An aspartate sits in a loop of our target, with strands on one side of it and helices on the other. The protein is the competence protein TfoX from Alphaproteobacteria, and the binder is a nanobody, numbered sequentially rather than by an antibody scheme. Every structure and binding effect here is a computed prediction, and none has been measured.

Here is the target: MSDIIAWIEEALAPVGAVTSRAMMGGRTVYCDGIVFAIVADDELWFKADATSDAIWDEAGCDRFTYQMGEKTGTMNYRRAPGDVHDDPDAMRHWAKIAIAAGARGQLKKAKRR

And here is the starting nanobody: QVQLQESGGGLVQAGGSLRLSCAASGFTFSTVAMGWYRQAPGKEREFVAAILSPGKTFYADSVKGRFTISRDNAKNTVYLQMNSLKPEDTAVYYCAANTYTGGRANFYWGQGTQVTVSS

Computed backbone of the complex, before any changes:
């Protein structure tokens, strides 16, 4: 768990500041405040959306699922390709796609000031 | 406490240019992502551009090649240079900031500035 977050921080230093917040079953991960990933059960999942879905599908990255009683729920997060865990160029490539999805999705949480 | 003040909107002919500015206060500007979003009449707000703290940029497909987001950390200001403007770009443009404090991510935007592109 902590090793994954520390690695993300290191690899994404040229991209932005990585932070995380505890959530049920894992951590939500942000880059300069933009949500882009979750870490659950020692696995990394990148945020996707309709704009990026084809990219993740072509790479064979399956969707995150979770159990809620007897129901299986899903969120549009994609399993990180395995090479992100030891290749910082791979981490940056896929994380940027997820950060873009996060930026697009911020519309629903905006507070006016 | 967080304040975002947009300026630079106005009326411009198609093909023209405008530069929007957003002055920010109430947070540590140099560590947050800044962005621009827009809302046309009768439409939902949509993403336009974002710039991360070291300078990495992201753009909506509809504005790539025409708009440039930039930031000046010394002035706590983010800019949107809009070139080759089209009537479809007519909207209220909102400056936005992503902050992360006390273990909580927050997303703020300002009052907006009107951009009107005449044909």
């Amino acid at each position: 768990m902590s090793d994954i977050i520390a690695w993300i921080e290191e690899a994404l230093a040229p991209v932005g500041a990585v932070t995380s917040r505890a959530m049920m079953g894992g951590r939500t991960v942000y880059c300069d405040g933009i949500v882009f990933a979750i870490v659950a059960d020692d696995e990394l999942w990148f945020k996707a959306d309709a704009t990026s879905d084809a990219i993740w599908d072509e790479a064979g990255c399956d969707r995150f699922t979770y159990q809620m009683g007897e129901k299986t729920g899903t969120m549009n997060y994609r399993r990180a390709p395995g090479d992100v865990h030891d290749d910082p160029d791979a981490m940056r490539h896929w994380a940027k796609i997820a950060i873009a999805a996060g930026a697009r999705g911020q519309l629903k949480k905006a507070k006016r000031r | 406490q967080v304040q975002l003040q947009e300026s630079g909107g106005g009326l411009v002919q198609a093909g023209g240019s405008l530069r929007l500015s957003c002055a920010a206060s109430g947070f540590t500007f140099s560590t947050v992502a800044m962005g621009w979003y827009r809302q046309a009449p009768g439409k939902e707000r949509e993403f336009v551009a974002a710039i991360l703290s070291p300078g990495k940029t992201f753009y909506a497909d509809s504005v790539k090649g025409r708009f440039t987001i930039s930031r000046d950390n010394a002035k706590n200001t983010v800019y949107l240079q809009m070139n080759s403007l089209k009537p479809e770009d007519t909207a209220v443009y909102y400056c936005a900031a992503n902050t992360y404090t006390g273990g909580r991510a927050n997303f703020y935007w300002g009052q907006g500035t009107q951009v009107t592109v005449s044909s």

That aspartate is the target's D32, and we begin beside it, with A33R in the binder's CDR1. The alanine shares a backbone hydrogen bond with D32 and nestles against both it and target I34. The substitution is expected to hurt badly. No reliable complex emerges, perhaps because arginine needs more room than this loop offers. The starting sequence remains our working design, the one each round builds on and is compared with.

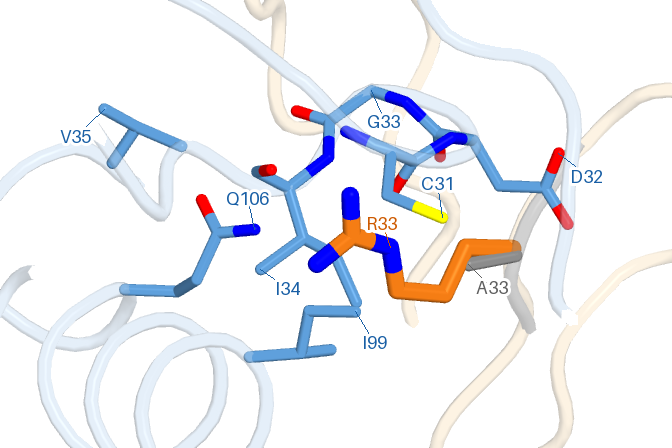
A33R is laid onto the earlier pose near target D32 and I34, with the old side chain gray, the new one orange and the target blue. Dashes in these pictures mark polar contacts in a single prediction; the discussion ignores those that don't recur across predictions.

Round two combines A50S, L52G and Y100I. On the target, A50 grazes A103, L52 meets V15 and D32, and Y100 lies across T19, R21 and Y30 while hydrogen bonding to the backbone. Together they are expected to reduce affinity sharply. We get no trustworthy pose, and although lost packing is plausible, we cannot blame one change.

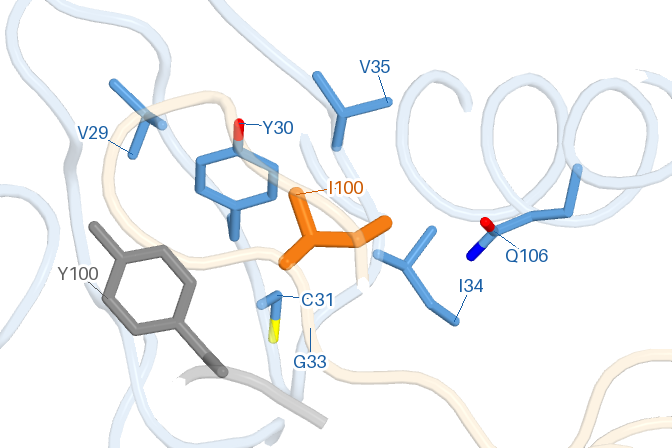
Y100I is overlaid on the earlier pose, beside target Y30 and G33.

Next comes N98F in CDR3, where the asparagine touches target G33 and I34 and hydrogen bonds to Q106. This is expected to help, and it enters the working design. The ring keeps G33 and I34 and also rests against target A103 and Q106. Covering this largely nonpolar patch seems worth more than the hydrogen bond.

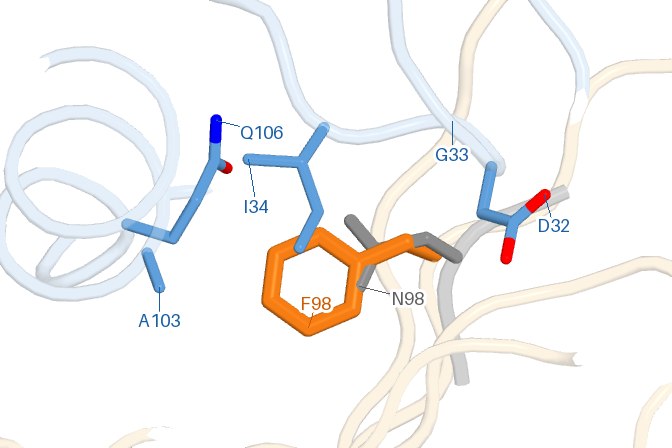
N98F appears among target G33, I34, A103 and Q106.

Now take P54D with F58T, both in CDR2. The proline touches target V15 and G16, and the phenylalanine lies along a target helix at K96, I99 and A100. The pair is expected to hurt a great deal. No dependable pose results; possibly two polar replacements give up too much hydrophobic surface.

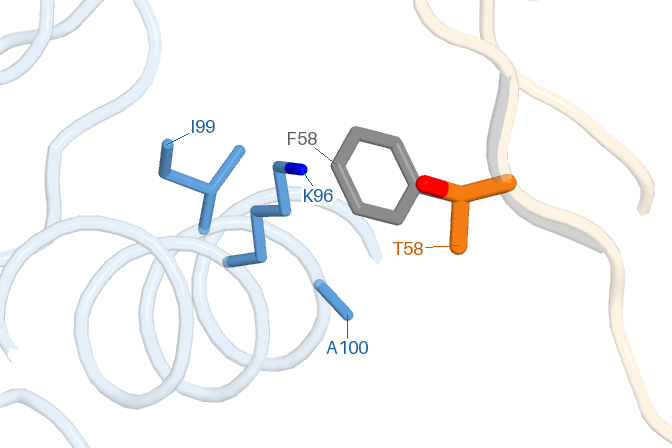
F58T is set on the earlier pose against target K96, I99 and A100.

Round five changes that same helix-facing ring alone, with F58E. We expect it to reduce affinity greatly. The binder cannot be placed with confidence, but I suspect that a charge beside target I99 and A100 costs more than nearby K96 could repay.

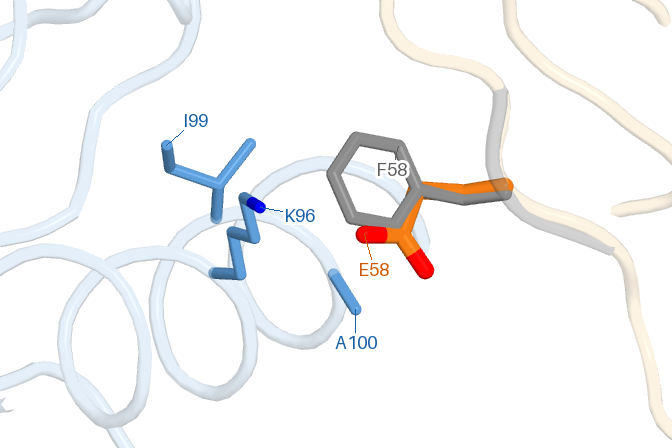
F58E is superimposed on the earlier pose by target K96, I99 and A100.

What about F98T, replacing the ring that covers target G33, I34, A103 and Q106? It is expected to hurt severely, so F98 stays. There is no credible complex to inspect, though threonine is probably too short to span the patch.

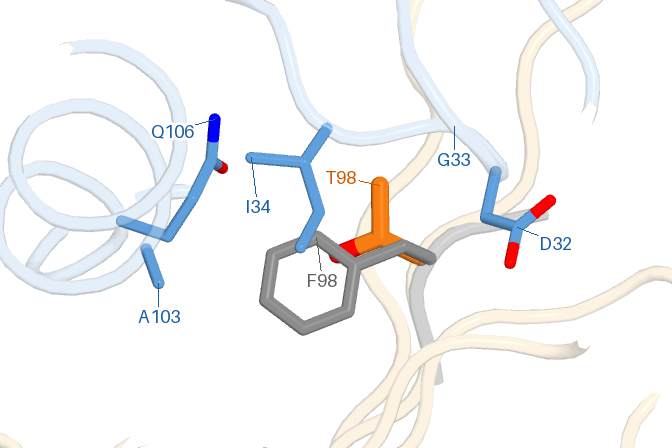
F98T is placed on the earlier pose near target G33, I34, A103 and Q106.

With Y100R, we replace a tyrosine that currently touches target T19 and Y30 and hydrogen bonds to the backbone of S20. Predicted affinity hardly moves, and we keep the tyrosine. Arginine leans on target T19 and hydrogen bonds to it, which may offset what is lost.

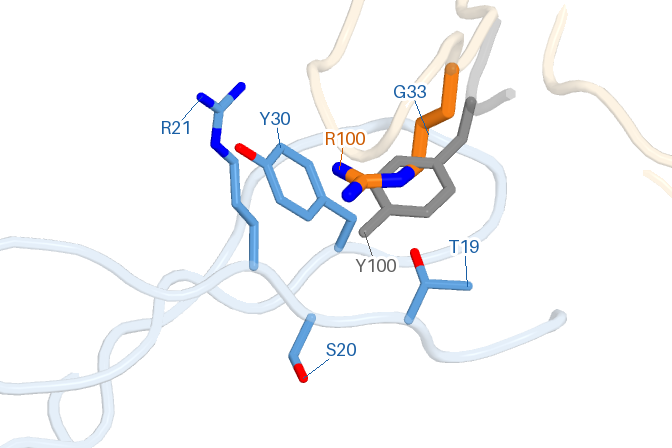
Y100R is shown with target T19, S20 and Y30.

Round eight pairs A33Y, at the alanine against target D32 and I34, with Y100D, at the tyrosine over target T19 and Y30. This is expected to reduce affinity steeply. No reliable pose comes back. Crowding at position 33 would fit the first round, but the new aspartate could contribute too.

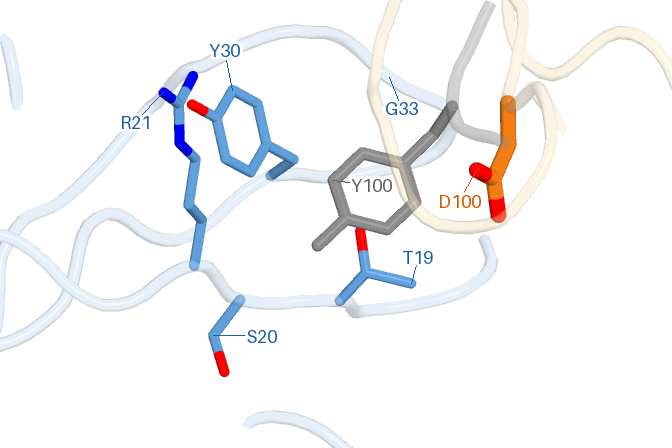
Y100D is laid over the earlier pose by target T19, S20 and Y30.

Then we have L52I, K56W and F107T. The leucine touches target V15, D32 and I99, the lysine sits against the like-charged target K96, and the phenylalanine meets target Q106. The trio is expected to enhance affinity, and all three carry forward. I52 adds target C31 and I34, W56 spreads over target V15, R92, K96 and I99, and T107 hydrogen bonds to Q106. Trading charge repulsion for broad packing is an appealing explanation, though this round cannot divide the credit.

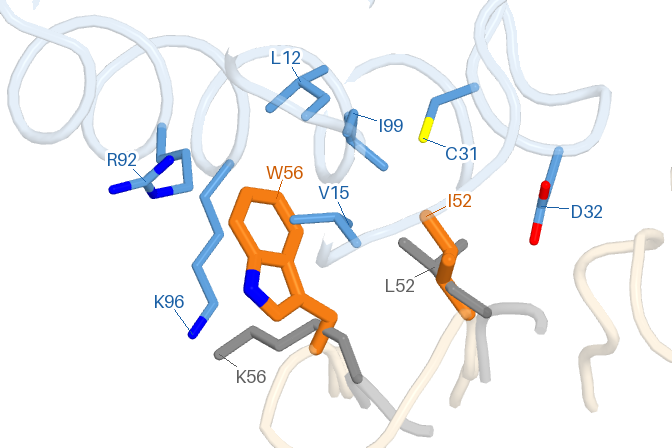
L52I and K56W are drawn with target V15, C31, D32, R92, K96 and I99.

Round ten brings V32L, W56N and Y100I. The valine only brushes target D32, the tryptophan covers the patch we just saw, and the tyrosine lies on the target's strands. These are expected to hurt considerably. L32 finds no steady partner, I100 touches target Y30 and G33, and N56 retains just V15 and a hydrogen bond to K96. The smaller footprint at 56 is a likely contributor.

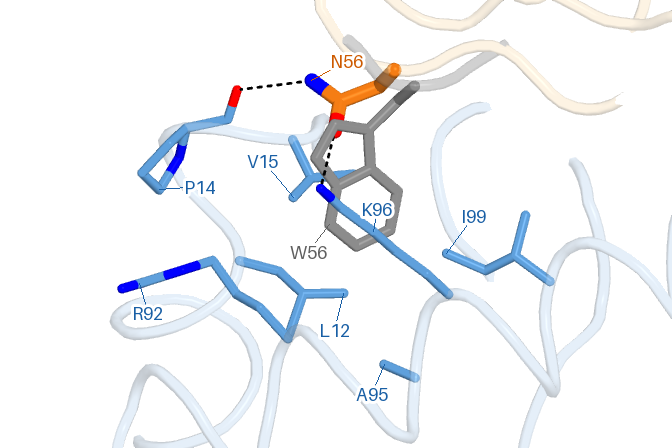
W56N faces target V15, R92, K96 and I99.

W56Q changes only the tryptophan, with its hold on target V15, R92, K96 and I99. That alone is expected to reduce affinity markedly. We have no convincing pose, but the result suggests that a flexible amide cannot stand in for the broad ring.

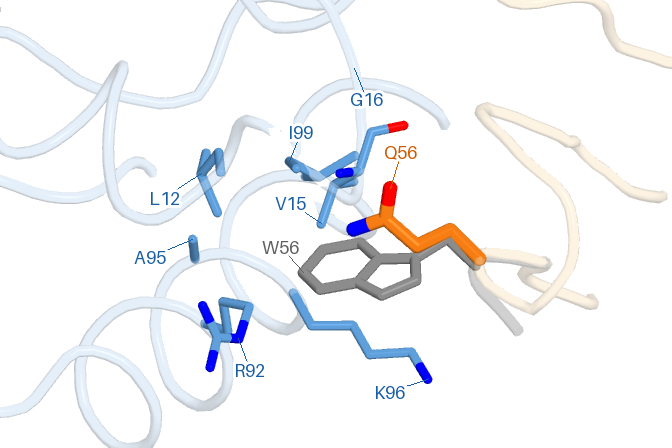
W56Q is mapped onto the earlier pose near target V15, R92, K96 and I99.

Now consider A50F, at an alanine that scarcely reaches target A103. It is expected to hurt substantially. The ring does meet target I34 and A103, but binder A33 loses its bond and packing with D32, and binder F47 loses A103. The extra bulk appears to push its neighbors off the target.

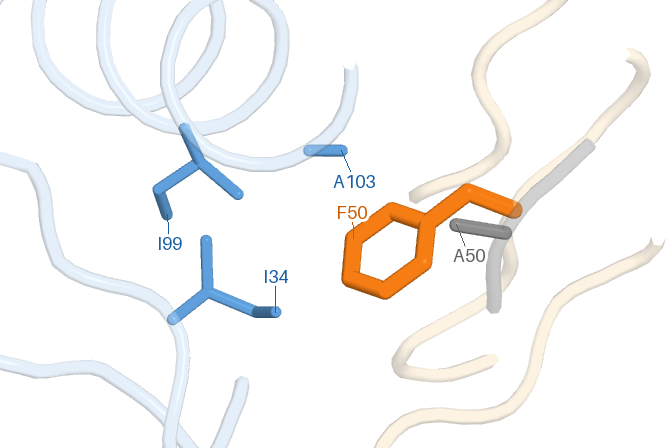
A50F is seen beside target I34, I99 and A103.

Round thirteen joins W56T, R104E and A105T. The tryptophan covers its helical patch, the binder's R104 has no steady partner, and A105 touches target Y30. The combination is expected to reduce affinity by a wide margin. T56 holds only target V15, E104 skims target R21, and T105 stays on Y30. Losing the tryptophan is again my suspect, given W56Q.

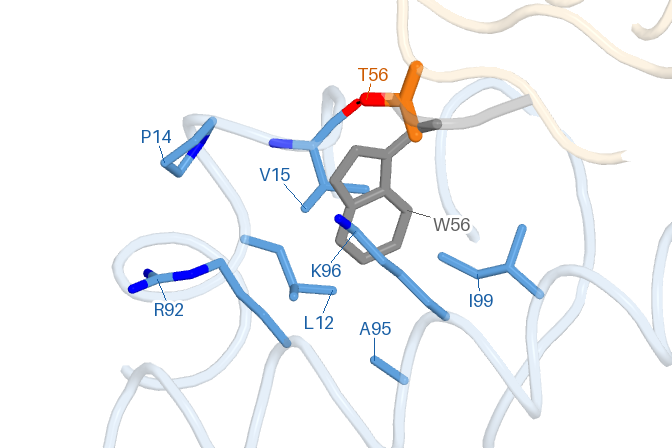
W56T is pictured with target V15, R92, K96 and I99.

Next is P54G, at a proline that by now makes no lasting target contact. We expect this to enhance affinity, and it joins the working design. Glycine forms a backbone hydrogen bond with target V15, and binder S53 regains a hydrogen bond to D32 lost in round nine. A freer backbone probably lets CDR2 settle into place.

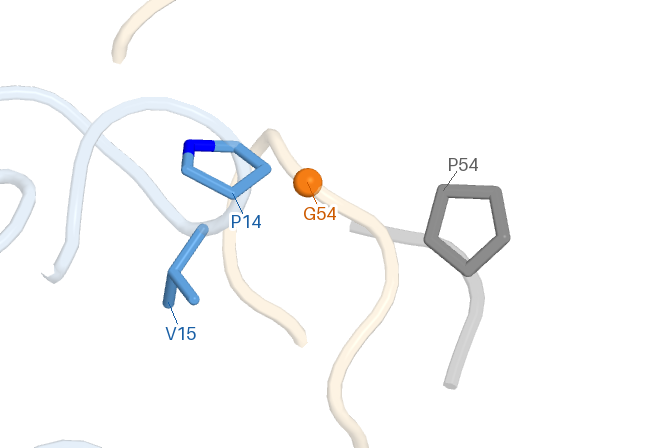
P54G is shown by target P14 and V15, with the old binder laid onto the new pose.

A33G and A50R come together, altering the alanine bonded to target D32 and the one just within reach of target A103. They are expected to hurt heavily. G33 in the binder barely meets D32, while R50 bonds to the D32 backbone and touches I34. Binder F98 loses target G33 and I34, and binder Y37 loses its bond to A103, so the arginine may be displacing established contacts.

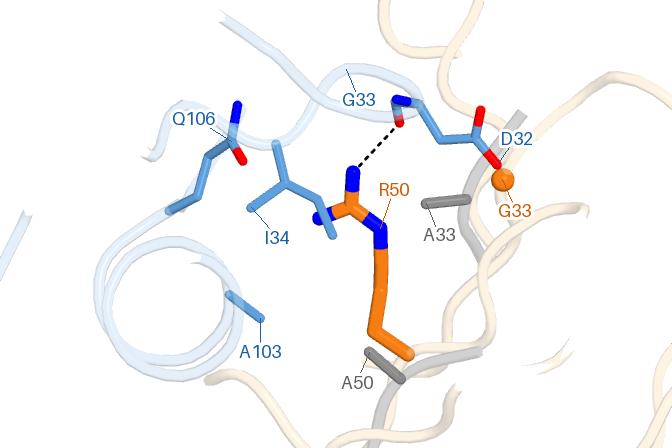
A50R and A33G appear with target D32, G33, I34 and A103.

In round sixteen, G54W replaces the glycine bonded to target V15. This is expected to reduce affinity strongly. Yet the backbone bond survives, and the ring adds packing with target P14 and V15. The contacts do not explain the result; backbone strain is one possibility.

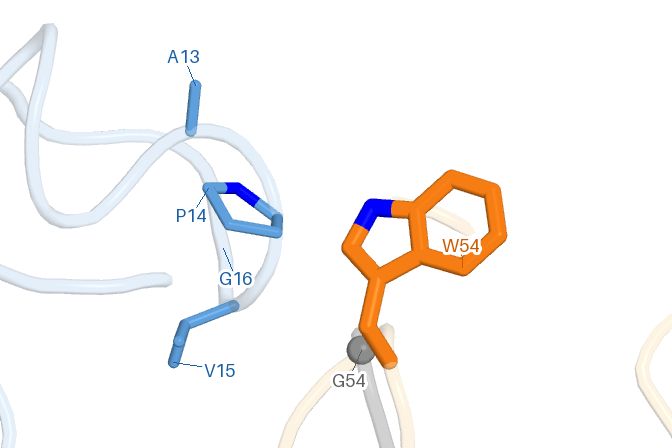
G54W lies next to target P14 and V15.

Now try I52L with F58V. The isoleucine touches target V15 and D32, and the phenylalanine target K96, I99 and A100. The pair is expected to make little difference, so the working design stands. L52 meets V15 and I99, while V58 keeps only A100. A smaller nonpolar residue seems tolerable at 58, at least with leucine covering I99.

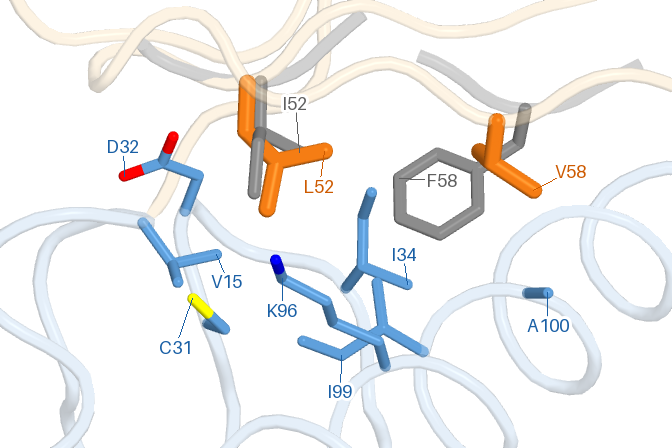
I52L and F58V are displayed with target V15, D32, K96, I99 and A100.

Y100S removes the ring lying over target T19, R21 and Y30, along with its bond to S20. Affinity is expected to stay about level, and tyrosine remains. Serine only grazes target T19 and G33, which suggests that the tyrosine contributes less than its contacts imply.

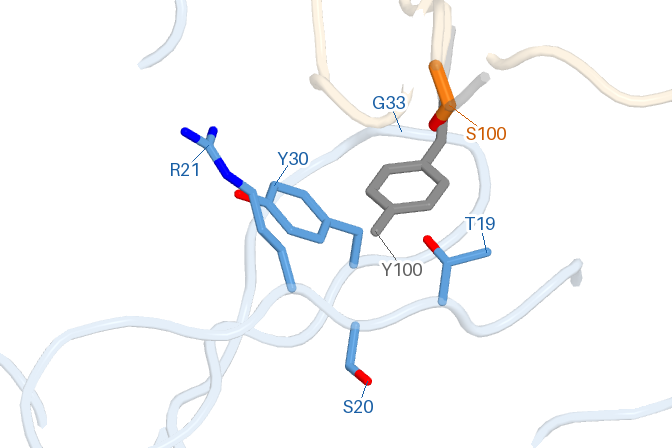
Y100S is viewed with target T19, S20, R21, Y30 and G33.

Round nineteen combines V32A, at the valine brushing target D32, with A105D, at the alanine against target Y30. This is expected to help, and both are kept. A32 still barely reaches D32, while D105 forms a salt bridge with target R21 and adds a hydrogen bond to its packing on Y30. Those polar contacts are the likelier cause, though neither substitution is tested alone.

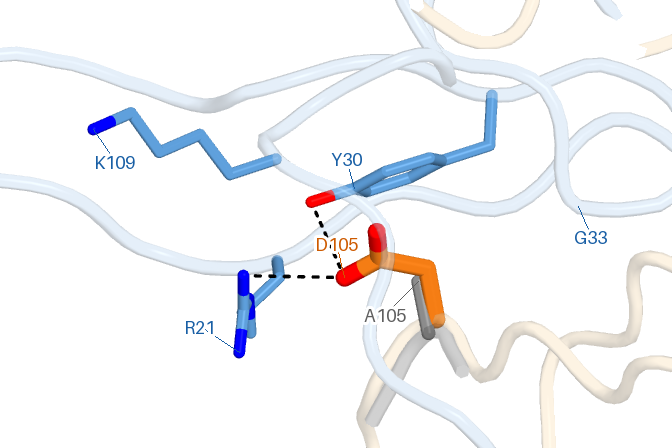
A105D is shown alongside target R21 and Y30.

That gives us the best design of the series. Its substitutions, V32A, L52I, P54G, K56W, N98F, A105D and F107T, are together expected to enhance affinity greatly over the start, and its interface is predicted with confidence.

Here is its sequence: QVQLQESGGGLVQAGGSLRLSCAASGFTFSTAAMGWYRQAPGKEREFVAAIISGGWTFYADSVKGRFTISRDNAKNTVYLQMNSLKPEDTAVYYCAAFTYTGGRDNTYWGQGTQVTVSS

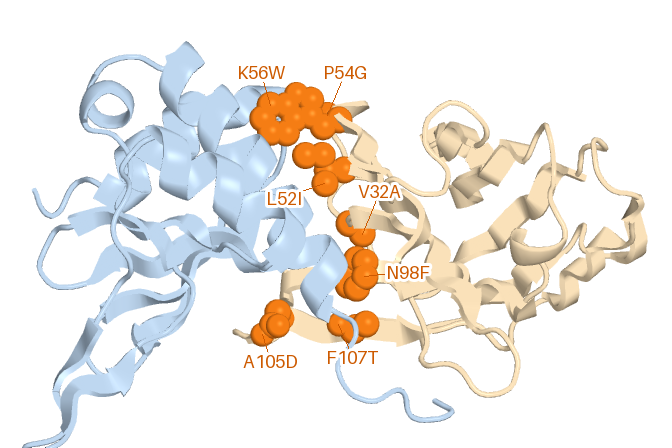
The whole final complex shows the target in pale blue and the binder in pale orange, with side chains that differ from the start as orange spheres.

So what does this target want? The predictions favor aromatic rings at two binder positions: tryptophan at 56, over target V15, R92, K96 and I99, and phenylalanine at 98, against target G33 and I34. They favor small residues where the fit seems close, with alanine at 33 and 50 and glycine at 54, leaving binder A33 and S53 to hydrogen bond with target D32. They also lean toward a nonpolar side chain at 58 and, less certainly, an aspartate at 105 facing target R21. Binder position 100 is forgiving, accepting arginine or serine. What they warn against is bulk at 33, 50 or 54, a negative charge at 58, and smaller polar residues in place of the rings at 56 and 98.